# Designing a minibinder against a class D sortase

The target was a class D sortase from Bacillales.

Target sequence: MTKTLSEAKEIVSNERNTPKVFNPKLNDIIGIISIPKLEKDLPIIVGTDDEQLNKGVGHYIGTKYPGENGQILLSGHRDTVFRGLGNLLHGDEIKLDVEYGSFSYEIVNTYIVDADDTTVINFDLDEEVLVLSTCYPFQYVGDAPQRYIIEAKPRNK

Starting binder: QSLAELLKEYLRLVRAMFEKVMKQLIALRNAGGDAAVLDRYERMAEDAYFDGDYDRLAEIYREVQ

Here is the predicted structure of the unmutated complex.
């Protein structure tokens, strides 16, 4: 995780200017998610299998990227990268830094869904929404039956 | 229209077709479809998506109707 975060920082620093075509592939490190209240900076990796989630925060394949209209869905393990998410409240900030820019979001909703609830993934949204997902209950031993969901929207300027 | 703009438009179409496939797979899961079969289709769709293979995605979409 620390090595992957260092790689993410290099990518963001070296390619902050707009690239010609942003078309990331499975396992690519695409940026950093920062949660100031928890003092966390975490690498974002394309894919949500164990391979990616063991390295950082996974981007659900096919969901949008920062700056696009639609859902950005990020997943993380509750006992590592997303430890402490339950402390976040409406109005708290989440930042995403990617090679083409920096994006700030404000939490507008949190809720719990069943682990097999597919309605969390929504390809029909027409505005930018950042969604974080992790296992719930946070202290559950074994395969957690639910997911804790945070929704955040771009901050106004 | 530049070559880069044509590529971006093609990739947009690939992503849109991938979304259609994923929405159908979600619907089939909600309807109680065989998880192993649907997982296999999802992996196939992901491979085609990263390959930029619109025709393969469209074929998968037809297979999961």
């Amino acid at each position: 995780m620390t090595k992957t975060l260092s790689e993410a920082k290099e990518i963001v620093s070296n390619e902050r200017n707009t690239p010609k075509v942003f078309n990331p592939k499975l396992n690519d490190i695409i940026g950093i998610i920062s949660i100031p209240k928890l003092e966390k900076d975490l690498p974002i990796i394309v894919g949500t299998d164990d391979e990616q989630l063991n390295k950082g925060v996974g981007h659900y394949i096919g969901t949008k990227y920062p700056g696009e209209n639609g859902q950005i869905l990020l997943s993380g393990h509750r006992d590592t990268v997303f430890r402490g998410l339950g402390n976040l409240l409406h109005g708290d900030e989440i930042k995403l830094d990617v090679e083409y820019g920096s994006f700030s979001y404000e939490i507008v909703n949190t809720y719990i869904v069943d682990a097999d609830d597919t309605t969390v993934i929504n390809f029909d949204l027409d505005e930018e929404v950042l969604v974080l997902s992790t296992c719930y209950p946070f202290q559950y031993v074994g395969d957690a039956p639910q997911r804790y969901i945070i929704e955040a929207k771009p901050r106004n300027k | 229209q530049s070559l880069a703009e044509l590529l971006k438009e093609y990739l947009r179409l690939v992503r849109a077709m991938f979304e259609k496939v994923m929405k159908q797979l979600i619907a089939l899961r909600n309807a109680g479809g065989d998880a192993a079969v649907l997982d296999r289709y999802e992996r196939m769709a992901e491979d085609a998506y990263f390959d930029g293979d619109y025709d393969r995605l469209a074929e998968i979409y037809r297979e999961v109707q």

Every structure and binding effect described here was predicted by computer, and none was measured.

## Along both helices

The first step changed the binder's L to W at position 11, E to L at 19, Y to F at 49 and F to M at 50. The result was predicted to hold the target far more loosely than the starting design, our initial reference. The original residues had reached the target's N23, K64, F123 and a patch around I61. The variant could not be placed reliably, so no single substitution could be blamed.

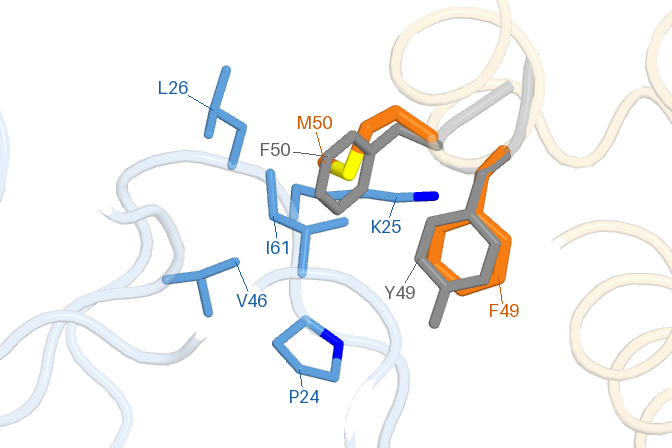
F to M at 50 and Y to F at 49, overlaid on the earlier pose near the target's L26, V46 and I61, with old side chains gray, new ones orange and target residues blue. The close-ups each come from a single predicted structure, whose polar contacts are dashed; the text goes by what most predictions agree on, which may be fewer bonds.

Next came K to R at position 23, I to L at 26, N to Q at 30 and Y to N at 49. The predicted effect on binding was a large reduction. Several of these look conservative, but together they disturbed a salt bridge to the target's D124 and contacts with its F123, T118 and I61. Again, no dependable complex emerged.

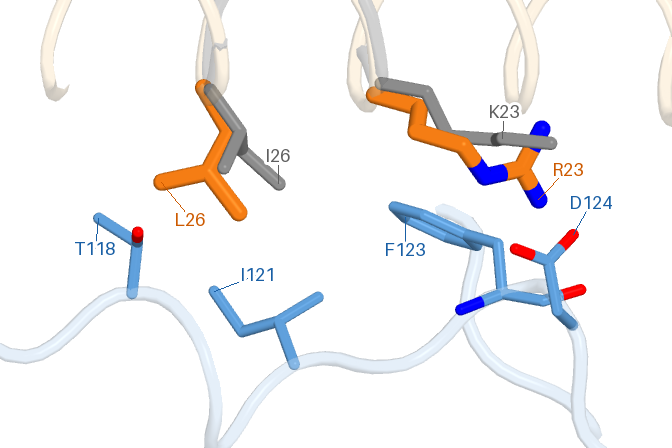
K to R at 23 and I to L at 26, overlaid on the earlier pose beside the target's T118, F123 and D124.

## The binder's loop and first helix

For G to D at position 52, the binding prediction was a gain. This loop glycine had made no steady contact, whereas aspartate formed a hydrogen bond to the target's N23 and a salt bridge with its K25. A short acidic side chain seemed well matched to those neighbours, and this design became the reference.

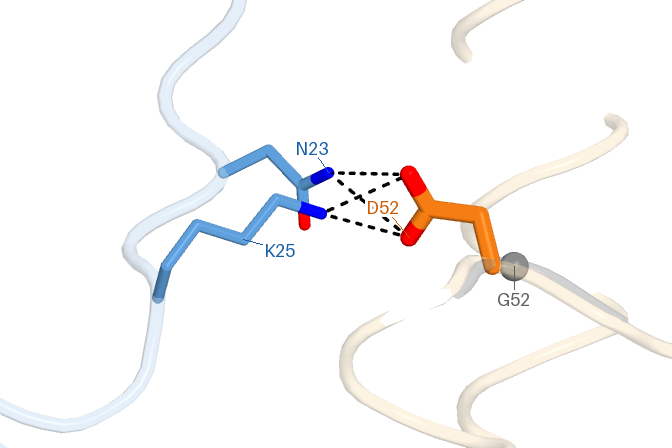
G to D at 52, with the target's N23 and K25.

When N to Q at position 30 went into the first helix, predicted affinity held. Both amides made a hydrogen bond to the target's T118, so the extra length apparently added nothing. The reference kept N30.

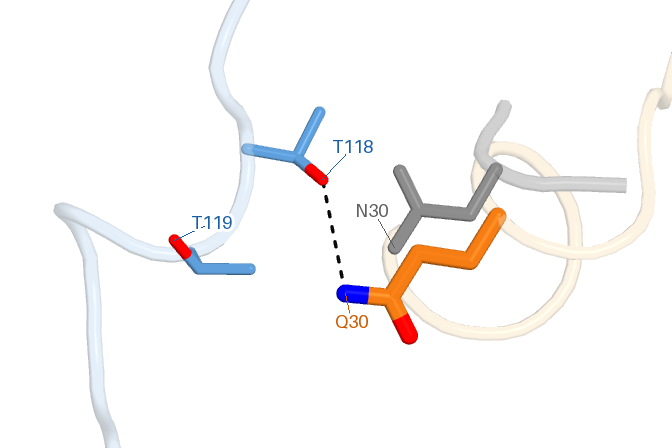
N to Q at 30, with the target's T118 and T119.

With R to Y at position 15, E to D at 19, M to D at 22 and F to Q at 50 in place, predicted binding fell sharply. The binder's position became uncertain. Salt bridges to the target's E68 and K64 were at stake, and polar groups had replaced greasy ones facing its F123 and I61. Any of these might have contributed.

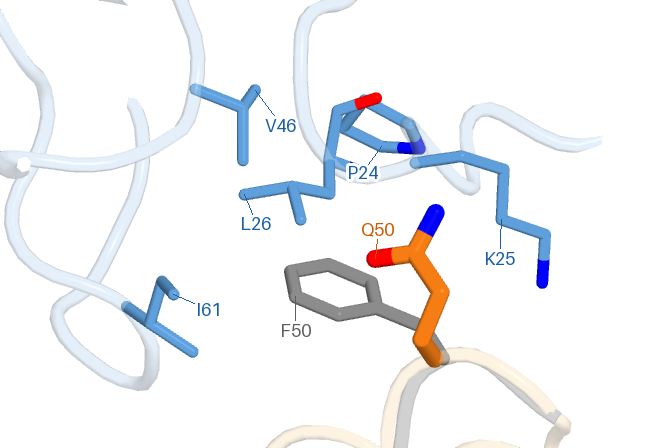
F to Q at 50, overlaid on the earlier pose near the target's L26, V46 and I61.

Following E to F at position 19 alone, predicted binding was greatly reduced. Glutamate had paired with the target's K64 and rested against its F123. Phenylalanine touched both, but offered no polar partner, which this spot may need.

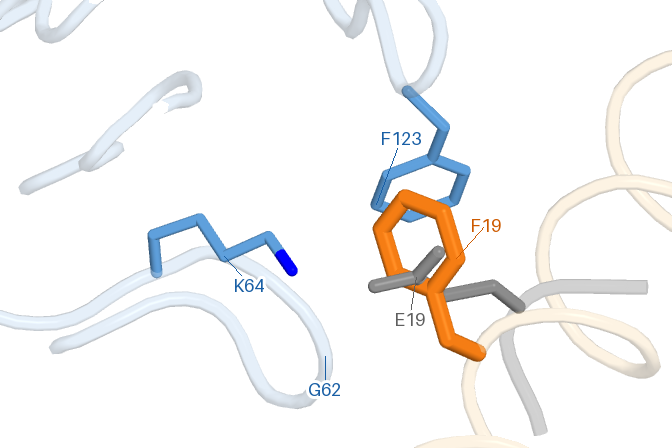
E to F at 19, with the target's G62, K64 and F123.

After E to Q at the same position, the binder was predicted to hold on more tightly than the reference. Glutamine also gave up the salt bridge, but it stayed against the target's F123 and made a hydrogen bond to the backbone of G62. So the useful feature here was probably a well-placed polar group, with charge optional. Elsewhere, the binder's L7 and R15 picked up contacts with the target's V21 and K64, while its I26 drew away from I121 and F123. Q19 joined the reference.

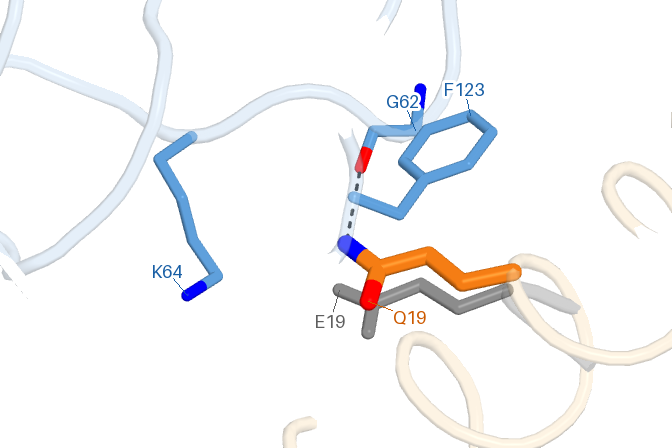
E to Q at 19, with the target's G62, K64 and F123.

## Around the target's K64, E68 and V21

The next step combined R to Y at position 15, M to G at 22, Y to I at 49 and F to L at 50. Its predicted effect was a steep drop in binding, and the modelled complex was unreliable. It removed an arginine, the side chain facing the target's F123, and the aromatic rings beside its I61. Glycine can also loosen a helix, so there were several possible causes.

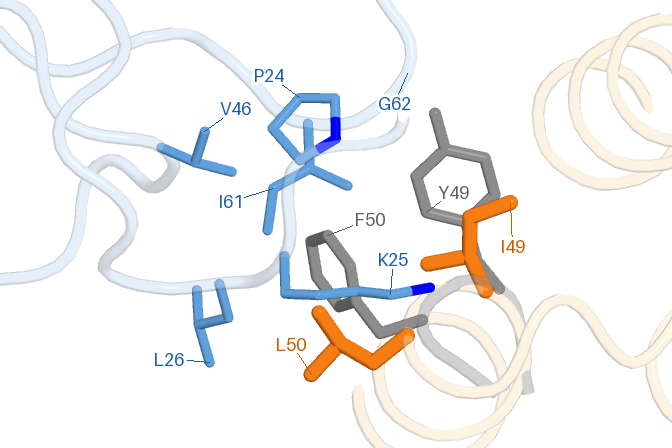
F to L at 50 and Y to I at 49, overlaid on the earlier pose near the target's L26, V46 and I61.

For R to A at position 15 by itself, the prediction was a large loss. Arginine had lain along the target's K64, despite their like charges, and formed a salt bridge with its E68. Alanine is too short to do either, and the binder no longer had a well-defined place.

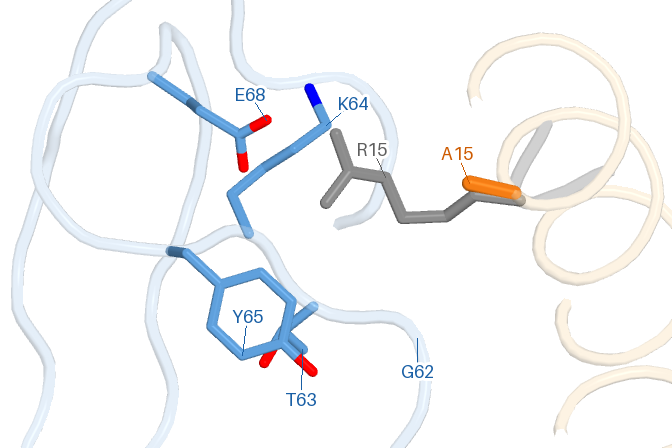
R to A at 15, overlaid on the earlier pose near the target's K64 and E68.

When L to F at position 7 went in, near the start of the first helix, predicted affinity stayed about the same. Either side chain leaned on the target's V21, suggesting little preference between these hydrophobic shapes. The reference was unchanged.

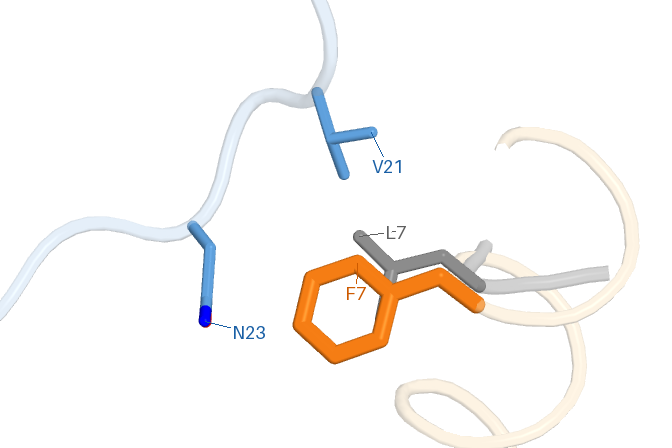
L to F at 7, with the target's V21 and N23.

With R to I at position 15, predicted binding fell steeply, again without a trustworthy placement. Hydrophobic bulk did not rescue what alanine had lost. The likely requirement was arginine's reach and positive charge, directed at the target's E68.

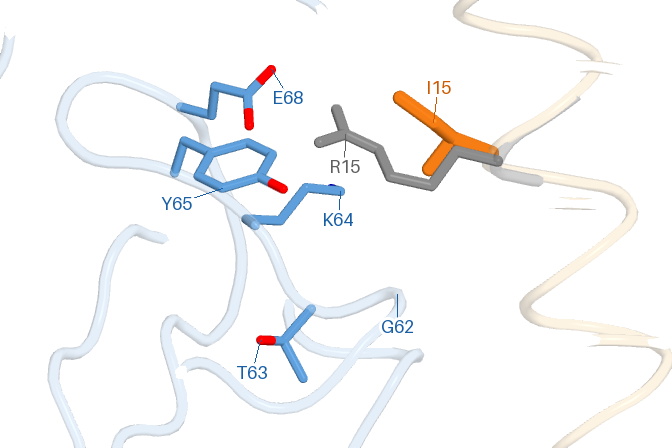
R to I at 15, overlaid on the earlier pose near the target's K64 and E68.

## From the target's T118 to its N23

Following L to P at position 3, L to F at 7, I to F at 26 and N to D at 30, predicted binding was enhanced. Position 3 had no steady target contact before or after, and F7 still met the target's V21. The binder's F26 extended beyond T118 to I121, while D30 only grazed T118, without the former hydrogen bond. The broader contact of F26 was a plausible explanation, but that substitution was never tested alone. All four entered the reference.

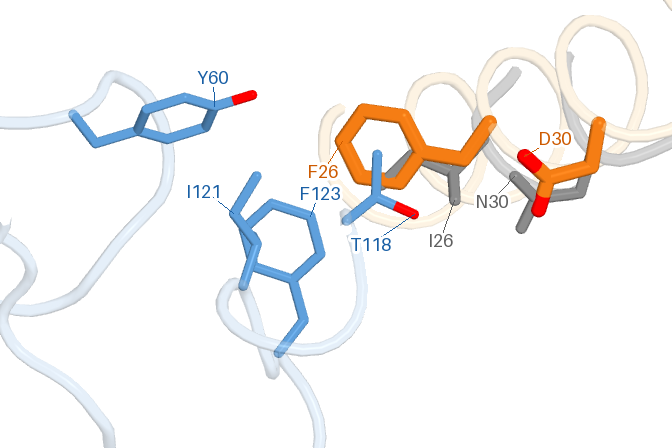
I to F at 26 and N to D at 30, with the target's Y60, T118, I121 and F123.

After R to M at position 15, F to R at 26, R to L at 43 and D to E at 52, the binder was predicted to hold on much more loosely. The replaced residues had supplied salt bridges to the target's E68, D49 and K25, plus the ring against T118 and I121. No reliable arrangement was found. Losing R15 might have sufficed, given the earlier steps, so this said little about the others.

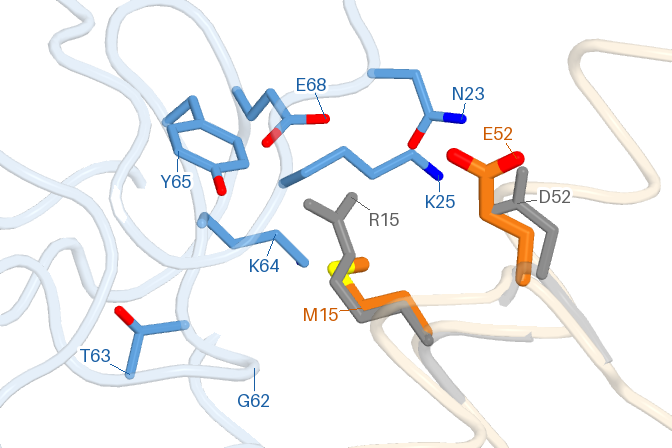
R to M at 15 and D to E at 52, overlaid on the earlier pose near the target's N23, K25, K64 and E68.

## The patch around the target's I61

The predicted effect of F to W at position 18, in the first helix, was a large reduction in binding. Phenylalanine had sat against the target's I61 and G62. Tryptophan kept I61 and even made a hydrogen bond to its backbone, but lost G62. The larger ring perhaps fitted poorly, and a new hydrogen bond was no guarantee of improvement.

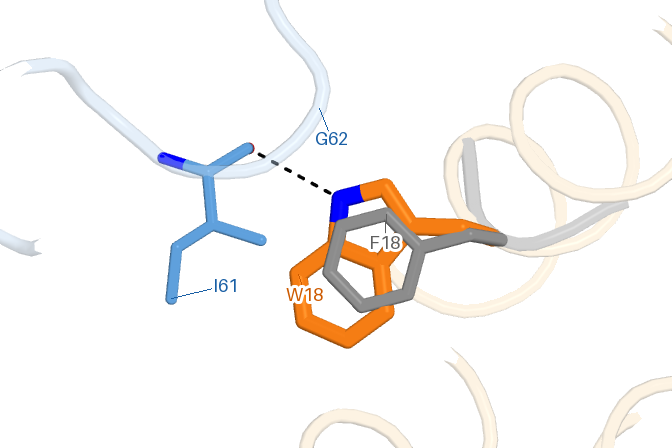
F to W at 18, with the target's I61 and G62.

For F to L at position 50, in the second helix, the prediction was a heavy loss. The backbone hydrogen bond to the target's K25 survived, as did contact with L26 and I61, but leucine no longer lay against K25 or V46. The binder's Y49 gained contact with G62, apparently too little to make up for the ring's coverage.

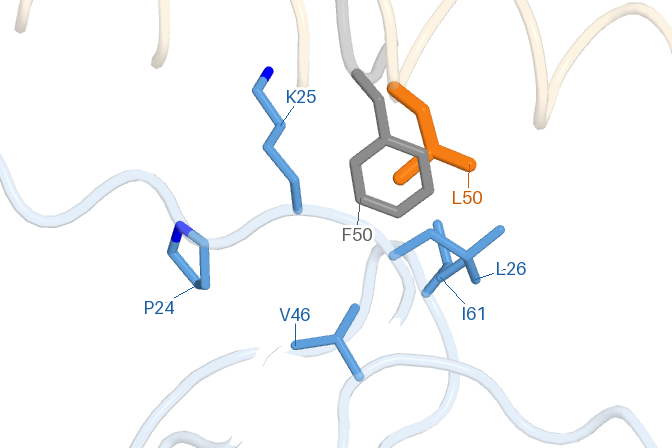
F to L at 50, with the target's K25, L26, V46 and I61.

When Y to M at position 49 went in, predicted affinity fell, though less severely. Tyrosine had rested firmly on the target's I61, while methionine merely brushed I61 and G62. The binder's R15 also slipped away from G62 and K64, so the ring may have helped seat the neighbouring helix.

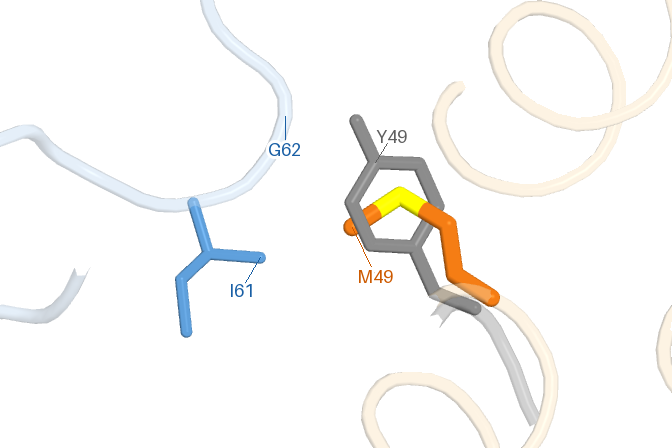
Y to M at 49, with the target's I61 and G62.

With F to I at position 18, predicted binding fell sharply. Isoleucine made no steady target contact, and the interface shifted. The binder's R15 left G62 and K64 for a hydrogen bond to the backbone of the target's F22, while its F26 met Y60 and its D30 bonded to T118. Both a larger and a smaller side chain had now fared badly at 18, suggesting a close fit to phenylalanine.

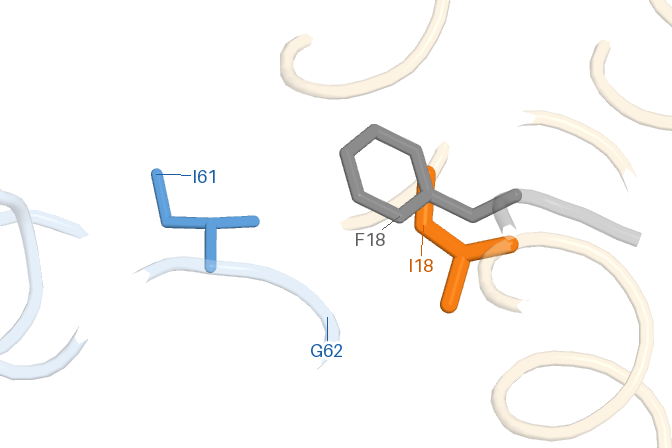
F to I at 18, with the target's I61 and G62.

## The interface as a whole

The best design carried P3, F7, Q19, F26, D30 and D52. It was predicted to bind far better than the start, with a confidently modelled interface.

Final sequence: QSPAELFKEYLRLVRAMFQKVMKQLFALRDAGGDAAVLDRYERMAEDAYFDDDYDRLAEIYREVQ

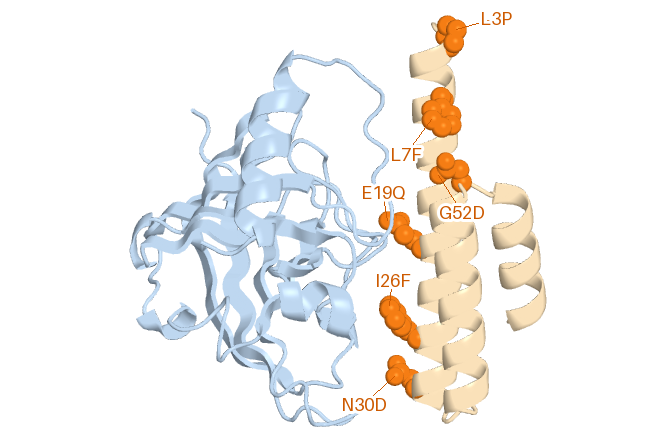
The final complex, with the target pale blue, the binder pale orange and side chains differing from the start as orange spheres.

So what did this target want? The predictions favored aromatic rings around its I61: phenylalanine at binder positions 18 and 50, and tyrosine at 49. They favored arginine at 15, reaching the target's E68, glutamine at 19 for the backbone of G62, and aspartate at 52 for N23 and K25.

Position 7 accepted leucine or phenylalanine, and 30 accepted either amide. F26 looked useful, though only tested in company. The binder's M22, K23 and R43 contacted the target's F123, D124 and D49, respectively, but their individual worth remained unknown.

The predictions argued against replacing R15 with alanine or isoleucine, putting phenylalanine at 19, enlarging F18, or trading the rings at 18, 49 and 50 for aliphatic side chains.